Q: The target is a TrfB transcriptional repressor domain-containing protein from Gammaproteobacteria, possibly just one domain of it, and the binder is an antibody Fv.

Target sequence: MNEEYIRALVTLTRSTSEPTLCAVIEHVCYGESQEKAALKHGVKQEAVARLTTRIKKLDAQVTEISKLKK

Starting design: VH: EVQLVQSGGGLVKPGGSLRLSCAASGIIFLVSDMSWVRQAPGKGLEWVSVIYSTGQIYYADSVKGRFTISRDNSKNTLYLQMNSLRAEDTAVYYCARLKFRKTGTYAFDYWGQGTLVTVSS VL: DIQMTQSPSSLSASVGDRVTITCRASQSISNYLNWYQQKPGKAPKLLIYAASRLESGVPSRFSGSGSETEFTLTISSLHPDDFATYYCQQDYTYDSFTFGQGTKVEIK

In silico complex, binder last:
Amino acid sequence: MNEEYIRALVTLTRSTSEPTLCAVIEHVCYGESQEKAALKHGVKQEAVARLTTRIKKLDAQVTEISKLKK
Amino acid sequence: EVQLVQSGGGLVKPGGSLRLSCAASGIIFLVSDMSWVRQAPGKGLEWVSVIYSTGQIYYADSVKGRFTISRDNSKNTLYLQMNSLRAEDTAVYYCARLKFRKTGTYAFDYWGQGTLVTVSS
Amino acid sequence: DIQMTQSPSSLSASVGDRVTITCRASQSISNYLNWYQQKPGKAPKLLIYAASRLESGVPSRFSGSGSETEFTLTISSLHPDDFATYYCQQDYTYDSFTFGQGTKVEIK
């Protein structure tokens, strides 16, 4: 997943904090560990983990929904 | 080819209002973080406000309560509503995209052409 | 509130000179420091991000260094196109993006 796609997925949900989103992008897109990304952006590693899991679920949902689009 | 095209400037009396617009093309506006930066004549750059793609908004202390940043993602347009204008708000106003870099840091990578706002009796 | 102070406020230099501009932060900001160039009547242009990373399309004679509280922009050999005003700017927090007051580089 790339950064622009993750940012787009997040717009489909309730708002999330910018620091948490930045940490998830560094983790998922740029190969940083959840712990280091969380420390860098001043958030808890658990928040990064929860949002990462949520994004993966959103991606799976979008993949299934896209099969119905004409 | 990225373009940020600004409009809405002009001359206004103290206490008046103006709305600035910044129309974006060549970027995915929905996922872009956007900001206003101003420059008083002969002076340096001053950050004014930011609106993140997440919807979070922040203002410089000098404009809090008087200015409102907003975006219309369906029109790819950024706005700045300026109320209770003062002489010290006289400046060229730039819109700019705030880009998250692979370094995990932000920078202003694209700028509009600037719009002059003059607040004078 | 993070204040950014540039030095010098202005300088005069000749084509080919090495130019050094300093930016000082009022607190530690790690590497969250950007450099911009602005010519009269034009919008600013990003040169350096993350203290030392060169923006795409920017000539390699521009370089940035420093961390924490003190940062330097260096032009190794000044070109006619480099006569401009230079600004540093911090992005340490998500809620404030403070600029330095600028350094004007003029023809000697």
């Amino acid at each position: 997943m790339n950064e622009e796609y993750i940012r787009a997925l997040v717009t489909l949900t309730r708002s999330t904090s910018e620091p948490t989103l930045c940490a998830v992008i560094e983790h998922v897109c740029y190969g940083e560990s959840q712990e280091k990304a969380a420390l860098k952006h001043g958030v808890k590693q658990e928040a990064v983990a929860r949002l990462t899991t949520r994004i993966k679920k959103l991606d799976a949902q979008v993949t299934e929904i896209s099969k119905l689009k004409k | 080819e990225v373009q940020l095209v600004q409009s809405g400037g002009g001359l206004v009396k103290p206490g008046g209002s103006l709305r600035l617009s910044c129309a974006a093309s060549g970027i995915i506006f929905l996922v872009s973080d956007m900001s206003w930066v101003r420059q008083a004549p002969g002076k340096g750059l001053e950050w004014v406000s930011v609106i993140y793609s997440t919807g979070q908004i922040y203002y410089a202390d000098s404009v809090k309560g008087r200015f409102t940043i907003s975006r219309d993602n369906s029109k790819n347009t950024l706005y700045l509503q300026m109320n209770s204008l003062r002489a010290e708000d006289t400046a060229v106003y730039y819109c700019a995209r705030l880009k998250f870099r692979k370094t995990g840091t932000y920078a202003f990578d694209y700028w509009g052409q600037g719009t002059l706002v003059t607040v004078s009796s | 509130d993070i204040q950014m102070t540039q030095s010098p406020s202005s300088l005069s230099a000749s084509v080919g000179d090495r130019v050094t501009i300093t930016c000082r932060a009022s607190q530690s900001i790690s590497n969250y420091l950007n450099w911009y160039q602005q010519k009269p009547g034009k919008a600013p242009k990003l040169l350096i991000y993350a203290a030392s990373r060169l923006e795409s399309g920017v000539p390699s004679r521009f370089s940035g260094s420093g961390s924490e509280t003190e940062f330097t922009l260096t032009i190794s050999s000044l070109h006619p196109d480099d006569f401009a005003t230079y600004y540093c700017q911090q992005d340490y927090t998500y809620d404030s993006f403070t600029f330095g007051q600028g350094t004007k580089v003029e023809i000697k």

How does this design sit on the target?

A: All structures and binding outcomes here are computed predictions, not measurements. Numbering runs sequentially along each chain, with binder residues marked VH or VL.

The site is mostly helical. In CDR-H1, VH Leu30 rests on target Thr11, and VH Val31 on target Glu4, Arg7 and Ala8. VH Asp33 forms a salt bridge with target Arg7 and lies near target Glu18. Around that glutamate gather VH Tyr52, Thr54 and Gln56 from CDR-H2, VH Tyr106 from CDR-H3 and VL Tyr94 from CDR-L3. CDR-H3 also reaches target Tyr30, Lys40 and His41.

Q: Would the VH Lys102 to Glu candidate bind better or worse than the starting design?

A: Worse, by prediction. The lysine lies against target Tyr30, and with glutamate the model finds no reliable placement for the binder. A long, positive side chain probably suits that aromatic ring better than a carboxylate does. The starting design remains the running best.

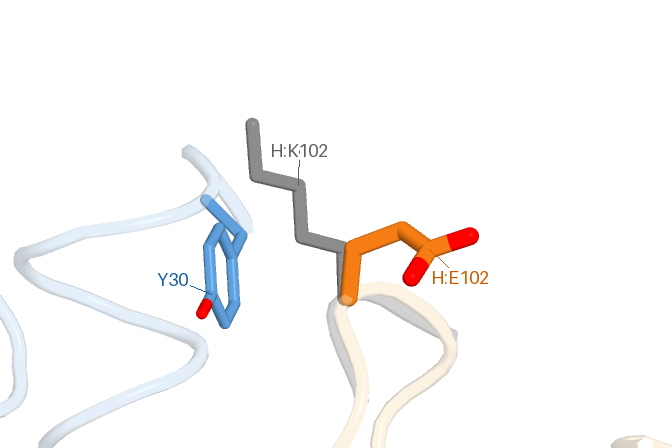
VH Lys102 to Glu beside target Tyr30, with the old side chain gray, the new one orange and the target residue blue. The close-ups each come from a single predicted structure, whose polar contacts are dashed; only those that persist from model to model count as bonds in the text.

Q: Were the binder to carry VH Gln56 to Glu and VL Tyr94 to Leu, how would it fare?

A: It is predicted to fare far worse. VH Gln56 hydrogen-bonds to the backbone of target Glu18, while VL Tyr94 touches target Glu18 and Pro19 and hydrogen-bonds to His41. The candidate has no dependable pose. A new negative charge near target Glu18 may be repelled, but the two mutations cannot be judged separately.

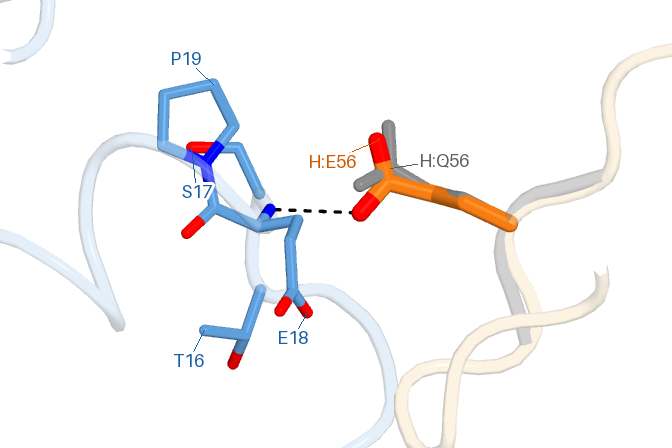
VH Gln56 to Glu, with target Thr16, Ser17, Glu18 and Pro19.

Q: What does VH Thr103 to Trp do to affinity?

A: Predicted affinity falls sharply. The threonine hydrogen-bonds through its backbone to target Lys40. Tryptophan could in principle keep such a bond, yet no convincing complex emerges, so its large ring may not fit this part of the loop.

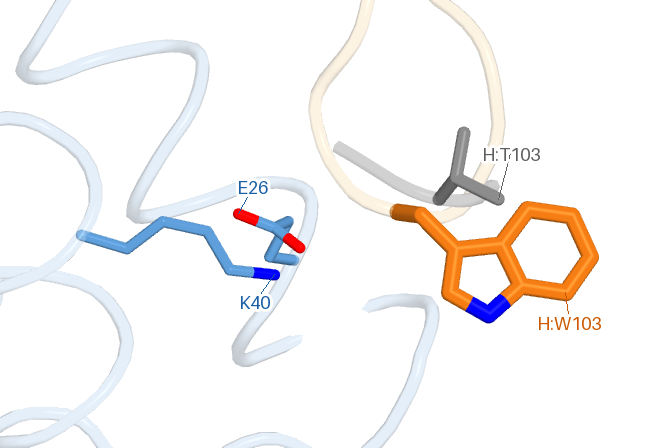
VH Thr103 to Trp, with target Glu26 and Lys40.

Q: Would VH Phe100 to Gly with VL Tyr94 to Phe be a step backward?

A: Yes, modelled binding worsens greatly. VH Phe100 nestles among target Glu3, Cys22, Ile25, Glu26 and His41. Glycine removes that ring and can loosen the loop, while VL Phe94 lacks the hydroxyl for bonding to target His41. The binder's position becomes uncertain. The missing ring is the likelier cause, though it is not isolated.

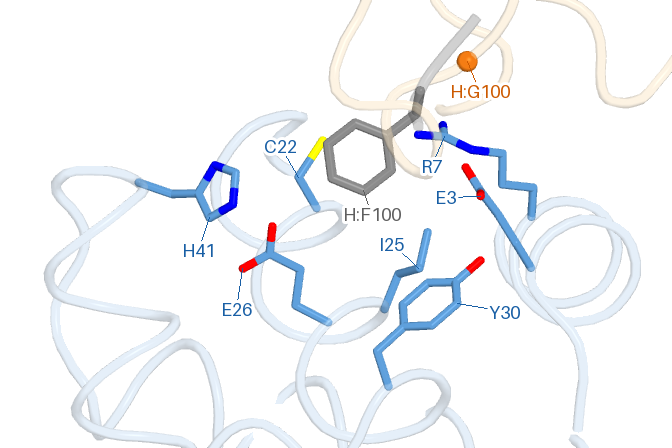
VH Phe100 to Gly, with target Glu3, Cys22, Ile25, Glu26 and His41.

Q: Does VH Ile28 to Val make a better or a worse binder?

A: Neither; the prediction stays comparable. Both side chains only graze target Glu4, so trimming one carbon at the rim seems to matter little. The isoleucine stays.

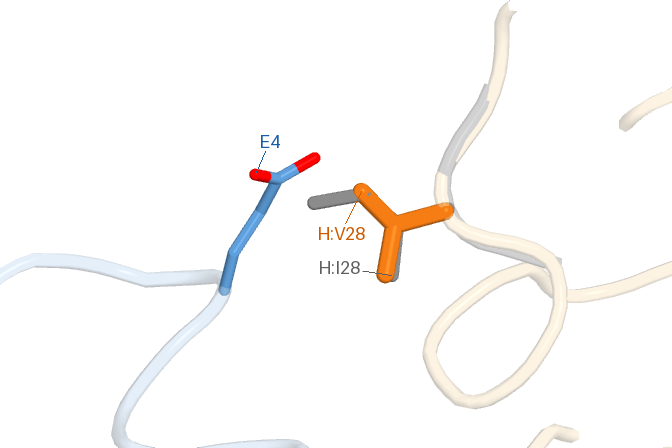
VH Ile28 to Val, with target Glu4.

Q: Would VH Val31 to Tyr bind better or worse than the running best?

A: Far worse, in the model. Valine fits against Glu4, Arg7 and Ala8 on a target helix, and the tyrosine candidate settles into no trustworthy pose. A compact side chain so close to a helix probably cannot give way to a large ring without crowding.

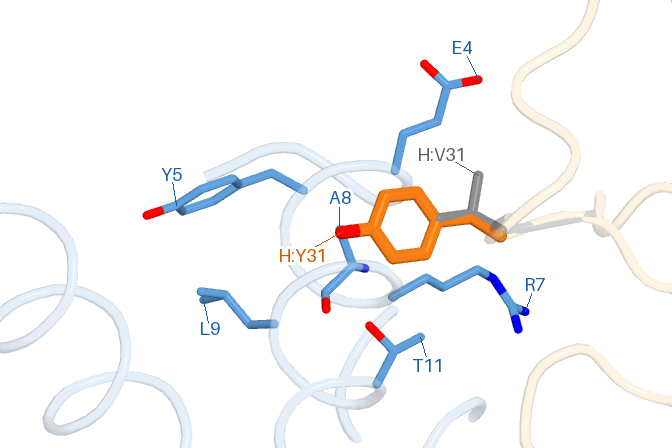
VH Val31 to Tyr, laid onto the earlier design's pose, with target Glu4, Arg7, Ala8 and Thr11.

Q: How would the binder fare with VH Asp33 to Tyr?

A: It is expected to bind worse. The mutation removes both the salt bridge to target Arg7 and the like charge near target Glu18, and the resulting complex is too uncertain to read. Tyrosine may simply be too bulky for the space beside those two residues.

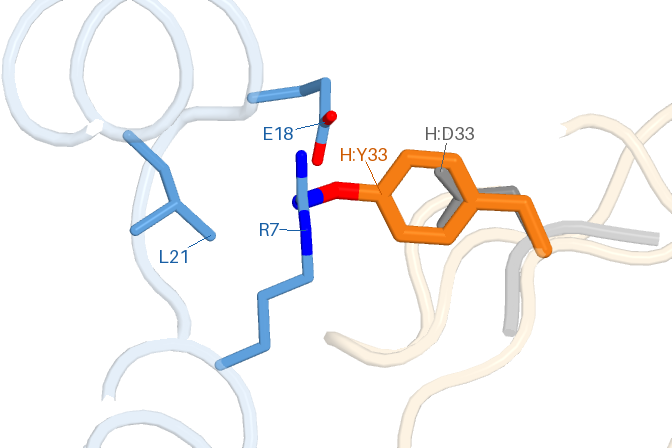
VH Asp33 to Tyr, with target Arg7, Glu18 and Leu21.

Q: Evaluate the effect on affinity of VH Gln56 to Ile with VL Tyr94 to Lys.

A: There is no discernible effect on computed affinity. VH Ile56 exchanges the hydrogen bond to the backbone of target Glu18 for packing on target Ser17. VL Lys94 only brushes target Glu18, Cys22 and His41, though its positive charge near the glutamate may offset the lost tyrosine contacts. Neither original residue appears indispensable, but the starting design remains the running best.

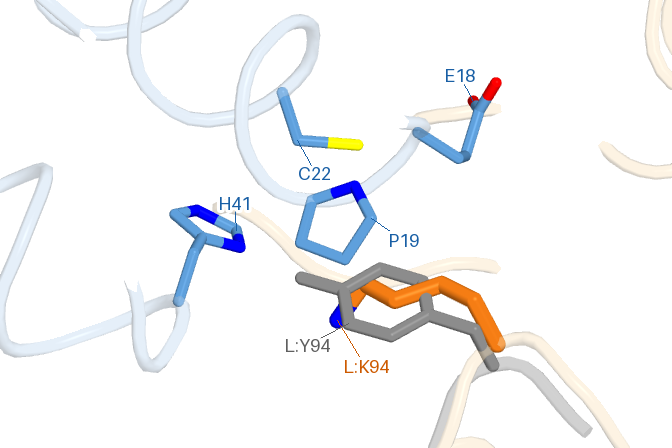
VL Tyr94 to Lys, with target Glu18, Pro19, Cys22 and His41.

Q: Would VL Asp91 to Thr be a step backward?

A: No, it is a predicted step forward, and becomes the running best. Neither residue at this CDR-L3 position keeps a steady contact with the target, so contacts do not explain the gain. Shedding negative charge opposite a glutamate-rich site is one possibility.

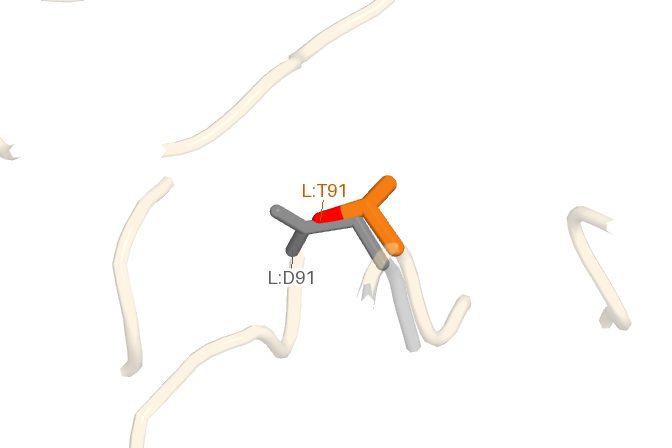
VL Asp91 to Thr, with no target residue near enough to draw.

Q: Do VH Leu30 to Thr and VH Thr54 to Lys together make a better or a worse binder?

A: A worse one, by prediction, so neither is kept. VH Thr30 loses the leucine's hold on target Thr11. VH Lys54 stretches along target Val10, Thr16 and Ser17 but gives up the hydrogen bond to Glu18. Elsewhere, VL Tyr32 meets target Lys40 and VL Tyr94 meets target Cys22, while VH Phe100 leaves target Glu26. This suggests a shifted fit, for which either mutation could be responsible.

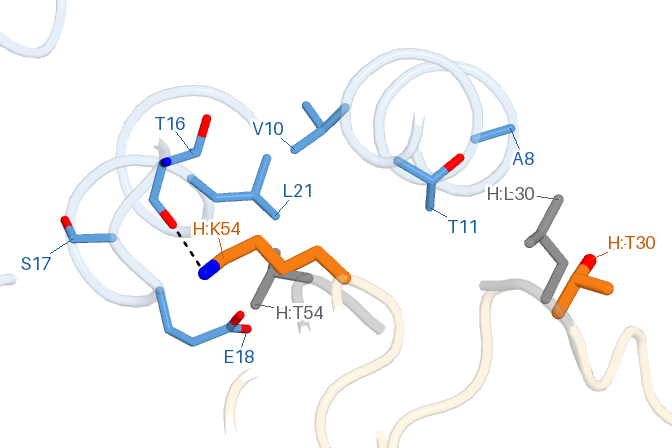
VH Thr54 to Lys and VH Leu30 to Thr, with target Val10, Thr11, Thr16, Ser17 and Glu18.

Q: Would VH Asp33 to Ser bind better or worse than the running best?

A: Better, in the model, and it is carried forward alongside VL Thr91. Serine gives up the salt bridge to target Arg7 and only skims target Glu18, but no longer holds a negative charge beside it. VH Ser53 now hydrogen-bonds to target Arg7, and VH Thr54 settles against target Thr16 and Glu18. Relief from repulsion plausibly outweighs the lost bridge. Tyrosine also removes the charge yet fares worse, so small size seems to matter too.

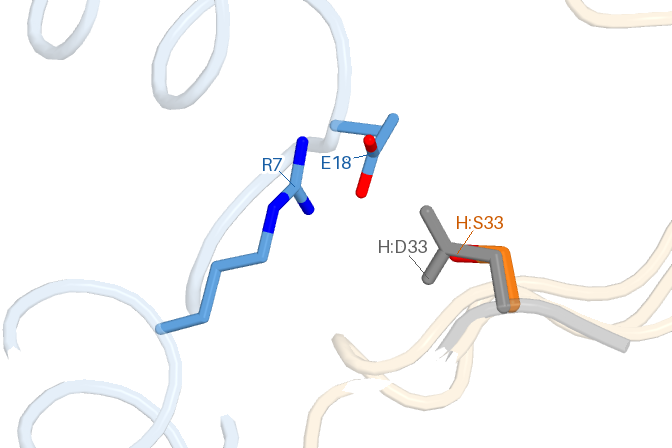
VH Asp33 to Ser, with target Arg7 and Glu18.

Q: Were the binder to carry VH Ser53 to Thr, how would it compare?

A: It is predicted to be on par. Both residues hydrogen-bond to target Arg7, and the extra methyl group apparently adds little. Serine stays.

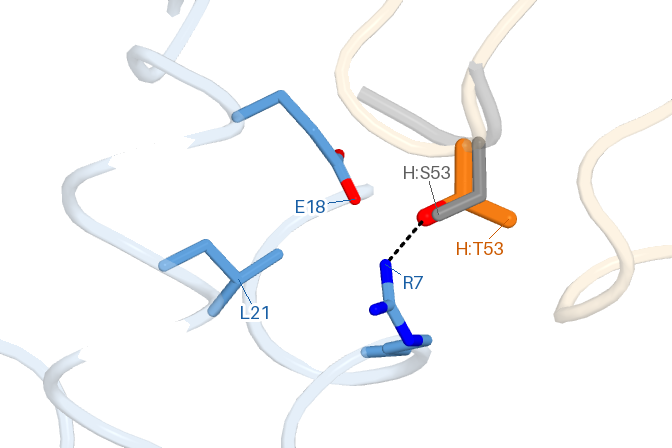
VH Ser53 to Thr, with target Arg7, Glu18 and Leu21.

Q: How do VH Gly104 to Asp and VL Tyr32 to Ser affect affinity?

A: Computed affinity drops steeply. The glycine sits lightly against target Glu26, Lys40 and His41. Aspartate gains a salt bridge with target Lys40 but brings its charge close to target Glu26, while VL Ser32 loses the tyrosine's faint contact with that lysine. Three other contacts disappear: VH Thr54's hydrogen bond to target Glu18, VH Gln56's packing on target Ser17, and VH Phe100's on target Glu26. The new bridge seems not to repay that disturbance, whichever mutation causes it.

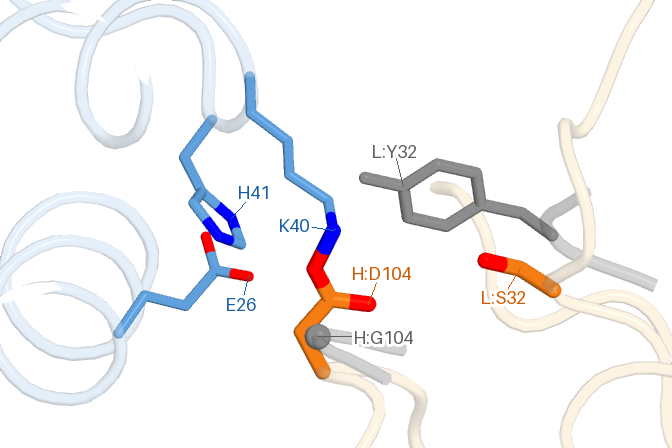
VH Gly104 to Asp and VL Tyr32 to Ser, with target Glu26, Lys40 and His41.

Q: Would VH Gly104 to Phe with VL Tyr94 to Phe be a step backward?

A: Yes, predicted binding worsens. VH Phe104 lands on target Glu26 and Tyr30, but VH Phe100 loses target Glu3, Ile25 and Glu26, as though the rings compete for one surface. VL Phe94 keeps target Pro19 but loses the packing on Glu18 and the hydrogen bond to His41. Both mutations may contribute.

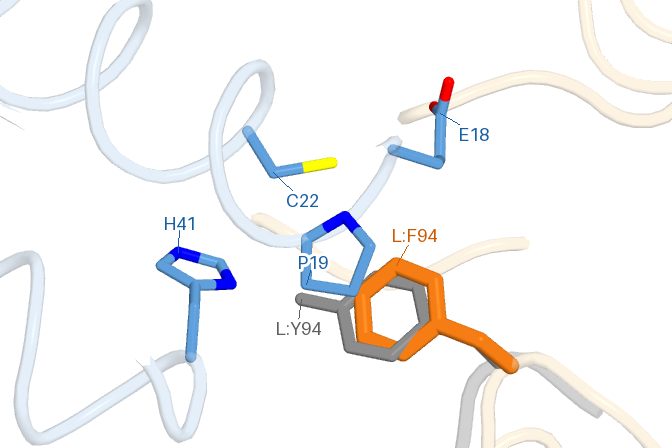
VL Tyr94 to Phe, with target Glu18, Pro19, Cys22 and His41.

Q: Does VH Thr54 to Leu give a better or a worse binder?

A: A worse binder, as modelled. Leucine reaches target Val10, Thr11, Thr16 and Leu21, and VH Gln56 gains a hydrogen bond to the backbone of target Thr16 and packing on Glu18. However, the threonine's hydrogen bond to target Glu18 goes, as does VH Ser53's to target Arg7. The larger side chain may displace CDR-H2, costing more than the added packing returns.

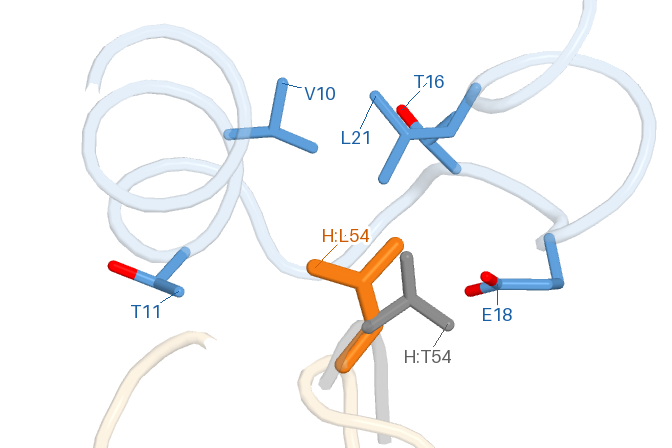
VH Thr54 to Leu, with target Val10, Thr11, Thr16, Glu18 and Leu21.

Q: Would VH Thr54 to Ala with VH Tyr106 to Phe bind better or worse than the running best?

A: Better, by prediction, and both are carried forward. Each removes a hydrogen bond to target Glu18. VH Ala54 still touches target Thr16 and now forms a backbone-to-backbone hydrogen bond with it, while VH Phe106 keeps the ring against target Glu18 and Cys22. Alanine may let the loop approach more closely, which fits the poorer candidates carrying leucine or lysine there, but the gain belongs to the pair.

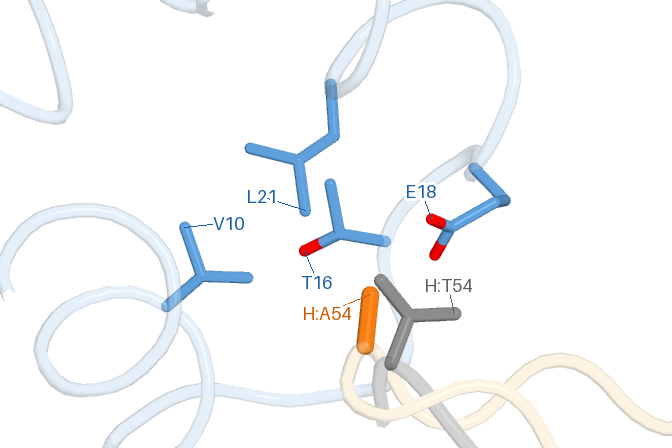
VH Thr54 to Ala, with target Val10, Thr16, Glu18 and Leu21.

Q: How would the binder fare with VH Tyr52 to His?

A: It is expected to bind worse than the running best. Both rings lie against target Glu18, so the contacts offer no clear explanation. The smaller, more polar histidine may cover that surface less well.

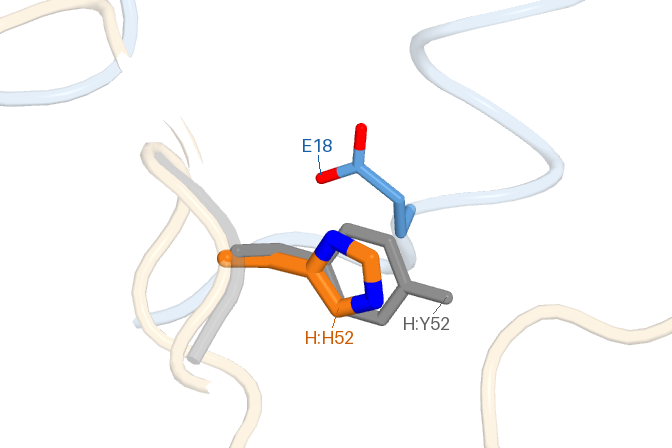
VH Tyr52 to His, with target Glu18.

Q: Which design comes out best overall?

A: The one carrying VH Asp33 to Ser, VH Thr54 to Ala, VH Tyr106 to Phe and VL Asp91 to Thr. It is predicted to bind far better than the start, with a confidently modelled interface.

Final design: VH: EVQLVQSGGGLVKPGGSLRLSCAASGIIFLVSSMSWVRQAPGKGLEWVSVIYSAGQIYYADSVKGRFTISRDNSKNTLYLQMNSLRAEDTAVYYCARLKFRKTGTFAFDYWGQGTLVTVSS VL: DIQMTQSPSSLSASVGDRVTITCRASQSISNYLNWYQQKPGKAPKLLIYAASRLESGVPSRFSGSGSETEFTLTISSLHPDDFATYYCQQTYTYDSFTFGQGTKVEIK

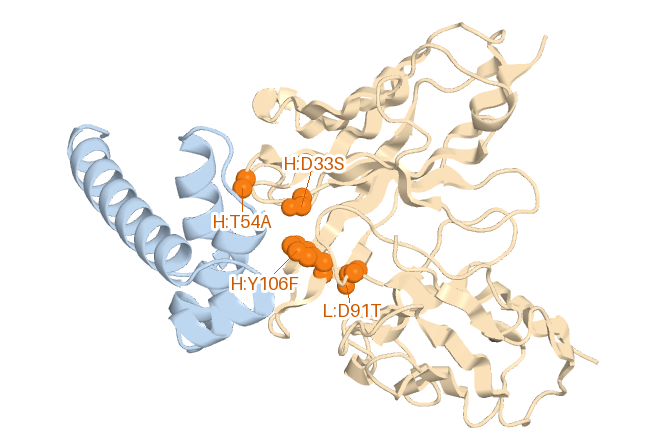
The whole final complex, with the target pale blue, the binder pale orange and the side chains that differ from the start as orange spheres.

Q: What does this target want from a binder?

A: The predictions favor aromatic packing at the center: VH Phe100 on target Cys22, Ile25, Glu26 and His41, with VH Tyr52, VH Phe106 and VL Tyr94 around target Glu18, although VL Lys94 is tolerated alongside VH Ile56. On one flank they favor hydrophobic VH Leu30 and compact VH Val31 against the target's first helix. On the other, they favor VH Lys102 on target Tyr30 and the backbone of VH Thr103 bonded to target Lys40.

They also favor small, neutral residues at VH positions 33 and 54, a hydroxyl at VH position 53 for target Arg7, and probably glycine at VH position 104, which is only changed in pairs. They disfavor bulk at VH positions 31, 33, 54 and 103, and acidic side chains near target Glu18, Glu26 or Tyr30. A new salt bridge or extra packing appears not to help when it disturbs the neighboring contacts.